Designing a Nanobody Against a GAF Domain Protein

The starting design is a nanobody directed at a GAF domain-containing protein from Betaproteobacteria. All structures and binding outcomes here are computed rather than measured.

Target: MVNDEQRRLEKLYALGLLDSAPEDFFDTITRVASTILDTPISLISLVDEHRQWFKSKHGVEVSETARDISFCTHAVESGEQLIVENALTDERFARNPLVLNAPNIRFYAGIPIKSLEGYALGTLCVIDEKPKKPTEKELAG

Starting design: QVQLVESGGGLVQAEGSLRLSCLVSGDLLRYFNSGWYRQAPGKQREFVARITVTDRTTYADSVRGRFTISKDNSKKTLYLQMGSLQPEDTAVYYCRLEPFPSYWGQGTQVTVSS

Predicted starting complex, target first:
């Protein structure tokens, strides 16, 4: 049986977005998400084989990290949204380098970006260094 | 908490070679992009070289072909091999990790005599 991760990566690469220049369309989306959820950071993260690469970044200058430390990878692997209200109390993330060091993540909310076939290629996410419990209205937005 | 310690600087003659090292605390070199910057007296700090988490490298035009960035995750060390050195390469060299905010070392002086 062909590996689902291999097919996911094929769909990701077919988009031709990895390592491309910033685009106003994506940057508008992250800026709006940051505003709606009232967070300092929002990203459109694409999860490659060994890295997460940021097609859009609001509130940070970093362009990529190792996949091993990605919150977004958890949403990609499950295919479902991921809400972490306080990373320090979440067993999956409490020892994560992004929690223990800058940017000192506490709150993460991310939704998968899926291909037409349903493969999760990345996420639209928001991040805060302070814990947060988003309202249902904010999540719907 | 995060510590970056540069070493390997010194005085070298023009056309000479030098290798800088940056010891990075923890296992952080494996997870983040890293690089070297330099600052000559009275000038702004400038980019020299970067290596990504997937080992892709980028160089400033002024050093391309003469400098090589590399890393050894098992030794937690970032390297800059500098060849064909010229007096204009004289600067304090800094290593950097790219989380937000960036982490910087304290710098190591490289002086190239003519």
């Amino acid at each position: 049986m062909v590996n689902d991760e291999q097919r996911r990566l094929e769909k990701l690469y077919a988009l031709g977005l990895l390592d491309s220049a910033p685009e106003d369309f994506f940057d508008t989306i992250t800026r709006v998400a940051s505003t709606i959820l009232d967070t300092p950071i929002s990203l459109i993260s694409l999860v490659d084989e060994h890295r997460q690469w940021f097609k859009s970044k609001h509130g940070v200058e970093v362009s990529e990290t190792a996949r091993d430390i990605s919150f977004c990878t958890h949403a990609v692997e499950s295919g479902e949204q991921l809400i972490v209200e306080n990373a320090l109390t979440d067993e999956r993330f409490a020892r994560n380098p992004l929690v223990l060091n800058a940017p000192n993540i506490r709150f993460y909310a991310g939704i998968p970006i899926k291909s037409l076939e349903g493969y999760a290629l990345g996420t639209l996410c928001v991040i805060d260094e302070k814990p947060k419990k988003p309202t249902e209205k904010e999540l719907a937005g | 908490q995060v510590q970056l310690v540069e070493s390997g600087g010194g005085l070298v003659q023009a056309e000479g070679s030098l290798r800088l090292s940056c010891l990075v605390s923890g296992d952080l070199l494996r997870y983040f992009n890293s690089g070297w910057y330099r600052q000559a007296p009275g000038k702004q700090r400038e980019f020299v070289a970067r290596i990504t988490v997937t080992d892709r490298t980028t160089y400033a035009d002024s050093v391309r072909g003469r400098f090589t960035i590399s890393k050894d995750n098992s030794k937690k060390t970032l390297y800059l091999q500098m060849g064909s050195l010229q007096p204009e390469d004289t600067a304090v060299y800094y290593c950097r990790l790219e989380p937000f905010p960036s982490y910087w070392g304290q710098g190591t002086q490289v002086t190239v005599s003519s």

Residues are numbered sequentially along each chain, not by an antibody scheme. In CDR1, binder Y31 and F32 cover a largely nonpolar target patch including I69, P97 and L98, while R30 forms a salt bridge with target D68. CDR2 lies against target R51, T65 and A66, and its R56 pairs with target D19. CDR3 reaches target V60 and A102.

The first variant, Y31->E in CDR1, appears to compromise predicted binding severely. The tyrosine packs against target A66, D68, I69 and P97, and its backbone hydrogen-bonds to that of A66. With glutamate, no reliable pose emerges. A carboxylate probably suits neither the nonpolar patch nor the neighboring acid, D68. The starting design remains the working design.

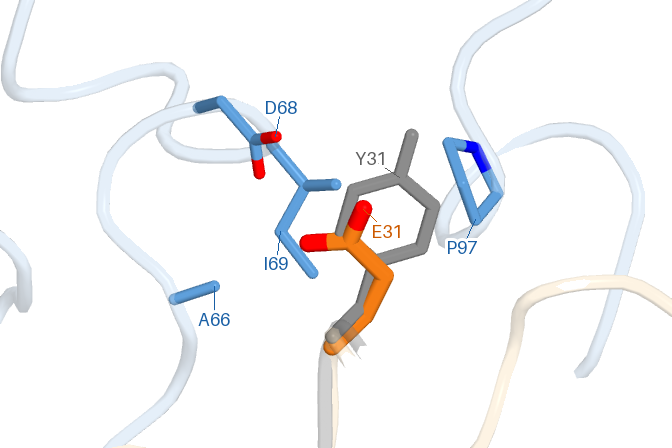
Y31->E beside target A66, D68, I69 and P97, with the old side chain gray, the new one orange and the target's residues blue. Each close-up shows one of several predicted models, with close polar atoms joined by dashes; the description keeps to bonds found in a majority of the models.

The binder with L28->F and Y31->W is predicted to outbind the working design. In CDR1, F28 rests against target N101, which leucine only grazed. W31 keeps the backbone bond to target A66 and the packing on I69 and P97, though it no longer packs on A66 or D68. Binder Y103 loses its hydrogen bond to target A102. Larger rings may cover this surface better, but neither edit can be credited alone. Both are carried forward.

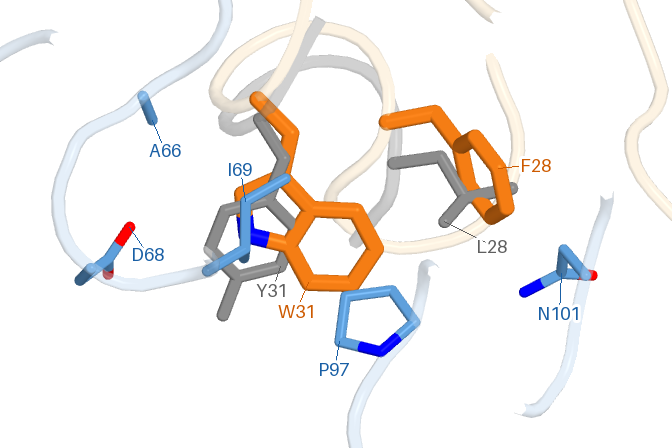
L28->F and Y31->W with target A66, D68, I69, P97 and N101.

Relative to the working design, T52->N in CDR2 probably binds about the same in the model. Asparagine settles against target E64, which threonine scarcely reached, and binder N33 gains a hydrogen bond to that glutamate. Such polar contacts may only repay the cost of displacing water. The edit is not kept.

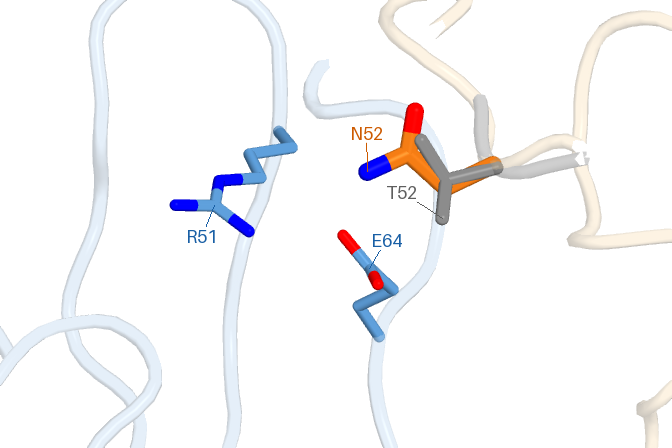
T52->N with target R51 and E64.

All told, the P99->I variant is expected to bind the target more strongly. Both side chains at this CDR3 position merely brush target V62, so the contacts do not explain the gain. Removing proline's backbone constraint may help the loop settle. I99 joins the working design.

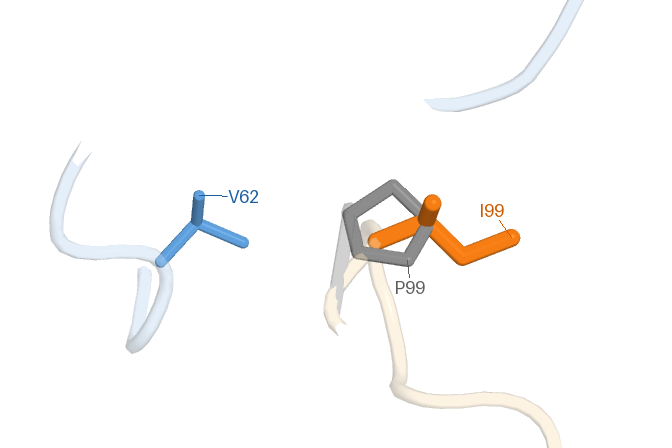
P99->I with target V62.

In the predictions, T54->I appears to boost binding. This CDR2 position lies against target R51 before and after the edit. Arginine has a hydrocarbon stem beneath its charged tip, and a fully nonpolar neighbor may suit that stem better than threonine does. I54 is retained.

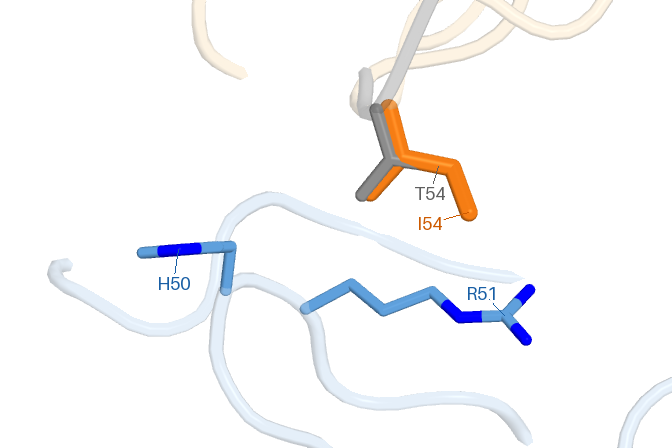
T54->I with target H50 and R51.

The binder with T52->N and I99->G is computed to outperform the working design. N52 again meets target E64, and binder N33 again bonds to it, while G99 remains marginal to target V62. Binder V53 now packs on target R51, and binder F100 on target T65. Since T52->N was neutral earlier, a glycine that lets CDR3 adjust is a plausible contributor, although the edits may depend on each other. Both are kept.

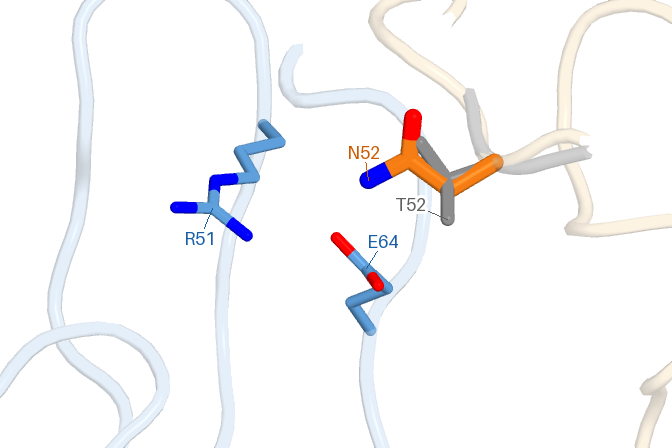
T52->N with target R51 and E64.

Relative to the working design, R30->G with Y103->I is predicted to bind far worse. Glycine gives up the CDR1 salt bridge to target D68 and only skims I69 and P97. In CDR3, isoleucine loses the tyrosine's faint contact with target A102. Binder N52 and V53 also slip from target E64 and R51, respectively. The lost charge pair is the likelier cause, though it is not tested alone. Both edits are discarded.

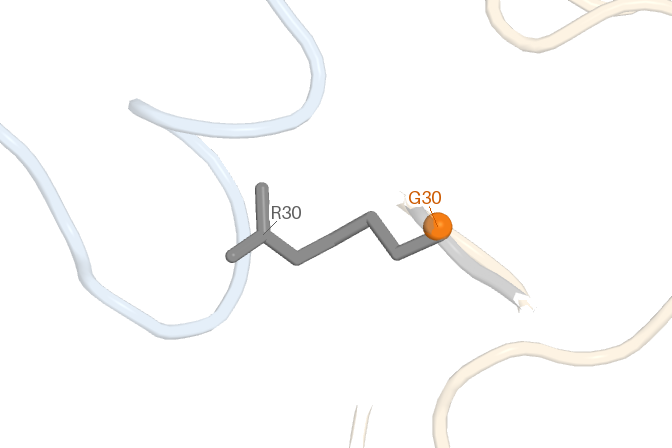
R30->G, with the old binder laid onto the new pose.

Overall, the variant with N33->R and D55->G binds no differently in the model. In CDR1, R33 still packs against target E64, but it loses asparagine's hydrogen bond and forms no salt bridge. The backbone of binder V53 bonds to E64 instead, perhaps compensating, while binder F32 leaves target I69. Position 55 in CDR2 makes no lasting contact either way. The working design is unchanged.

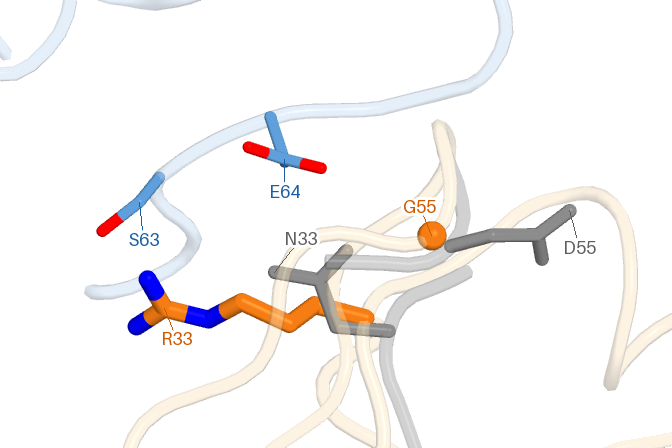
N33->R and D55->G with target S63 and E64.

By computation, N52->S with G99->Y appears to compromise binding. The shorter serine hardly reaches target E64. Y99 packs on target A102 and hydrogen-bonds to its backbone, and binder W31 regains packing on target A66. However, binder V53 loses target R51, and binder F100 loses target T65. The new contacts seem not to repay those displaced, and neither edit is kept.

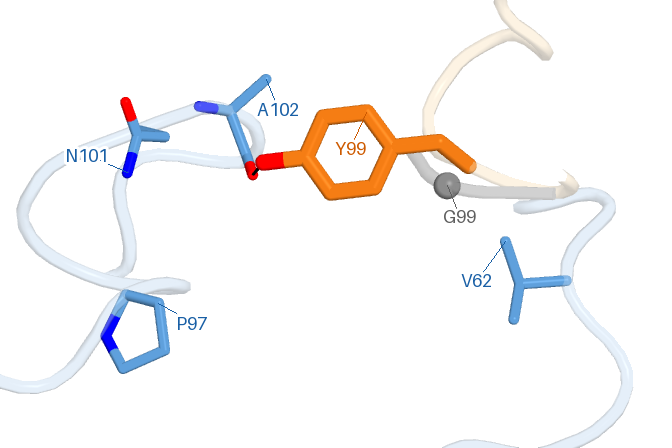
G99->Y with target V62, P97, N101 and A102.

The binder with F28->Y and N52->F is expected to underperform the working design. Y28 trades packing on target N101 for a hydrogen bond, while F52, despite its size, makes little contact with target E64. Binder W31 and F100 pick up target A66 and F54, respectively, but binder V53 loses both R51 and E64 on the target. A bulky ring may unseat CDR2, although the tyrosine could share the blame. The pair is dropped.

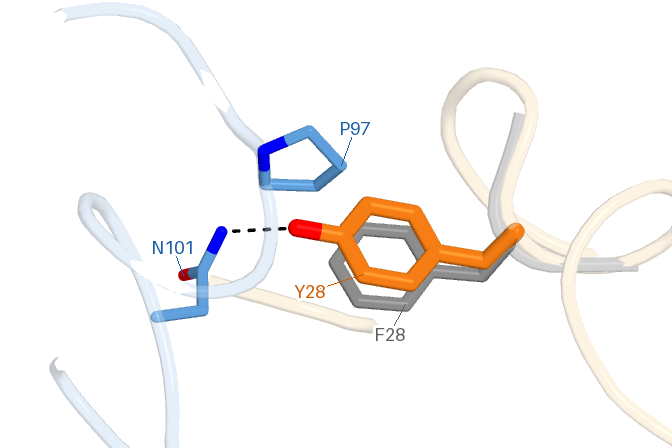
F28->Y with target P97 and N101.

Against the working design, I54->R with F100->L is modelled as binding much worse. In CDR3, F100 spans target V60, V62, T65, L98, A102 and P103, whereas leucine holds only V60, V62 and P103. Binder R54 gains a salt bridge to target D19 but puts positive charge beside target R51. Binder W31 adds packing on target A66, while binder N52 and V53 lose contacts. An underfilled hydrophobic site and charge repulsion could both contribute. Neither edit survives.

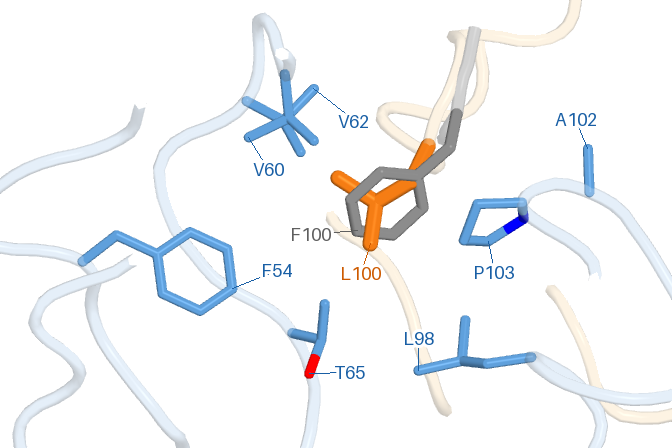
F100->L with target F54, V60, V62, T65, L98, A102 and P103.

On balance, the D55->G variant is predicted to bind the target no differently. Neither residue holds a contact with the target, consistent with a CDR2 position outside the interface. This suggests that N33->R, its earlier partner, is also roughly neutral. D55 stays.

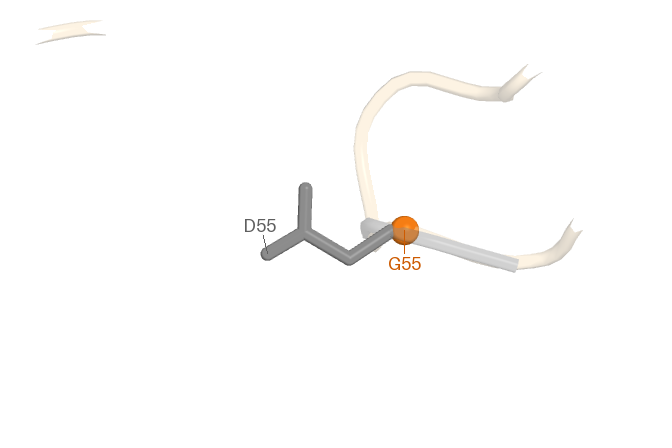
D55->G, with no target residue near enough to be drawn.

In the model, N33->H with E98->Q appears to weaken binding. H33 loses both the hydrogen bond and the packing against target E64, only grazing it and S63. In CDR3, binder Q98 brushes target V62, where glutamate also brushed S63. The backbone of binder V53 bonds to target E64 and binder F32 leaves target I69, but both changes also occurred in the neutral R33 variant. Lost packing at position 33 or lost charge at binder position 98 may therefore matter more. The edits are set aside.

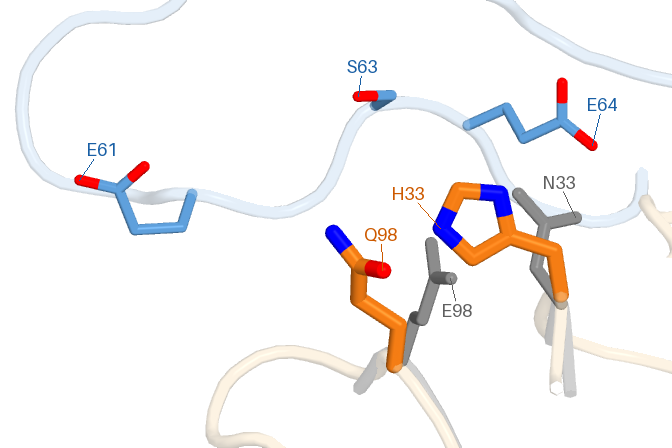
N33->H and E98->Q with target E61, S63 and E64.

The binder with V53->A and E98->R is predicted to fall far short of the working design. In CDR2, valine packs against target R51, E64 and T65, while alanine is apparently too small to hold any of them. Binder R98 only skirts target E61 and V62. The lost packing is an evident explanation, but both variants that replace binder E98 fare worse, so that edit may contribute too. Neither is adopted.

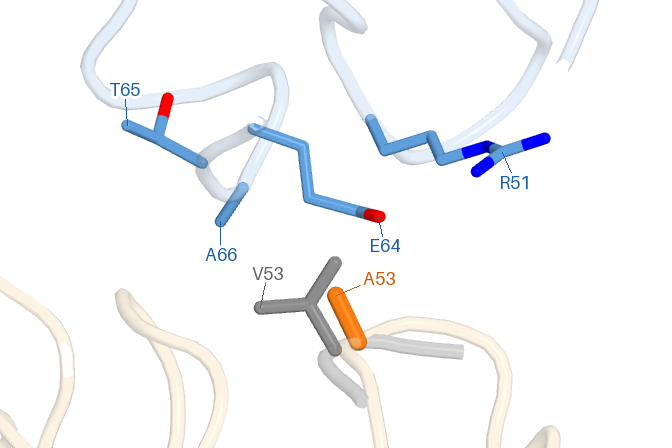
V53->A with target R51, E64, T65 and A66.

Compared with the working design, I54->V is expected to bind about equally. Valine preserves the CDR2 contact with target R51. Since it is close to threonine in size, the earlier gain probably reflects nonpolar character more than length. I54 remains.

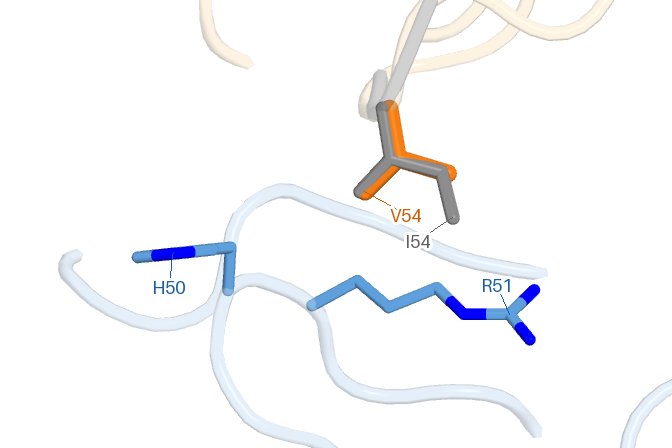
I54->V with target H50 and R51.

Taken as a whole, the S34->V variant shows about the same computed binding. Neither side chain at this CDR1 position engages the target steadily. Binder I54 gains a contact with target H50, without evident benefit. S34 is left in place.

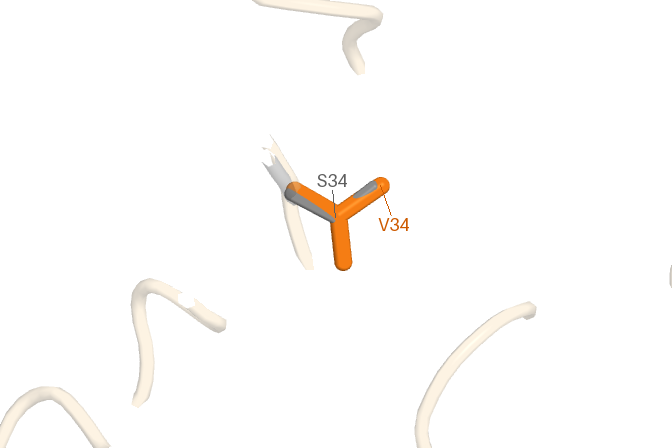
S34->V, with no target residue close enough to be shown.

The best design overall carries L28->F, Y31->W, T52->N, T54->I and P99->G. Its modelled interface is confident, and it is predicted to bind far better than the start.

Final design: QVQLVESGGGLVQAEGSLRLSCLVSGDFLRWFNSGWYRQAPGKQREFVARINVIDRTTYADSVRGRFTISKDNSKKTLYLQMGSLQPEDTAVYYCRLEGFPSYWGQGTQVTVSS

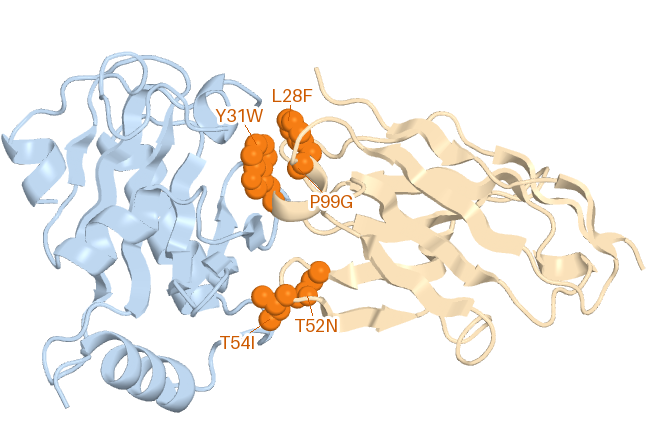
The final complex, with the target pale blue, the binder pale orange and side chains that differ from the start as orange spheres.

For this target, the predictions favor aromatic side chains over its nonpolar surfaces: binder W31 and F32 across target I69, P97 and L98, and binder F100 in the site around target V60, V62 and P103. Binder F28 adds a ring against target N101. In CDR2, they favor valine at 53 and isoleucine or valine at 54, against target R51. Binder R30 and R56 pair with target D68 and D19, binder N33 and N52 meet target E64, and glycine suits binder position 99.

The predictions most clearly disfavor an acid at binder position 31. On the evidence of paired edits, they also argue against shrinking binder R30, V53 or F100, replacing binder N52 or E98, and adding positive charge beside target R51. A new hydrogen bond or salt bridge appears to be a poor trade when established packing is lost with it.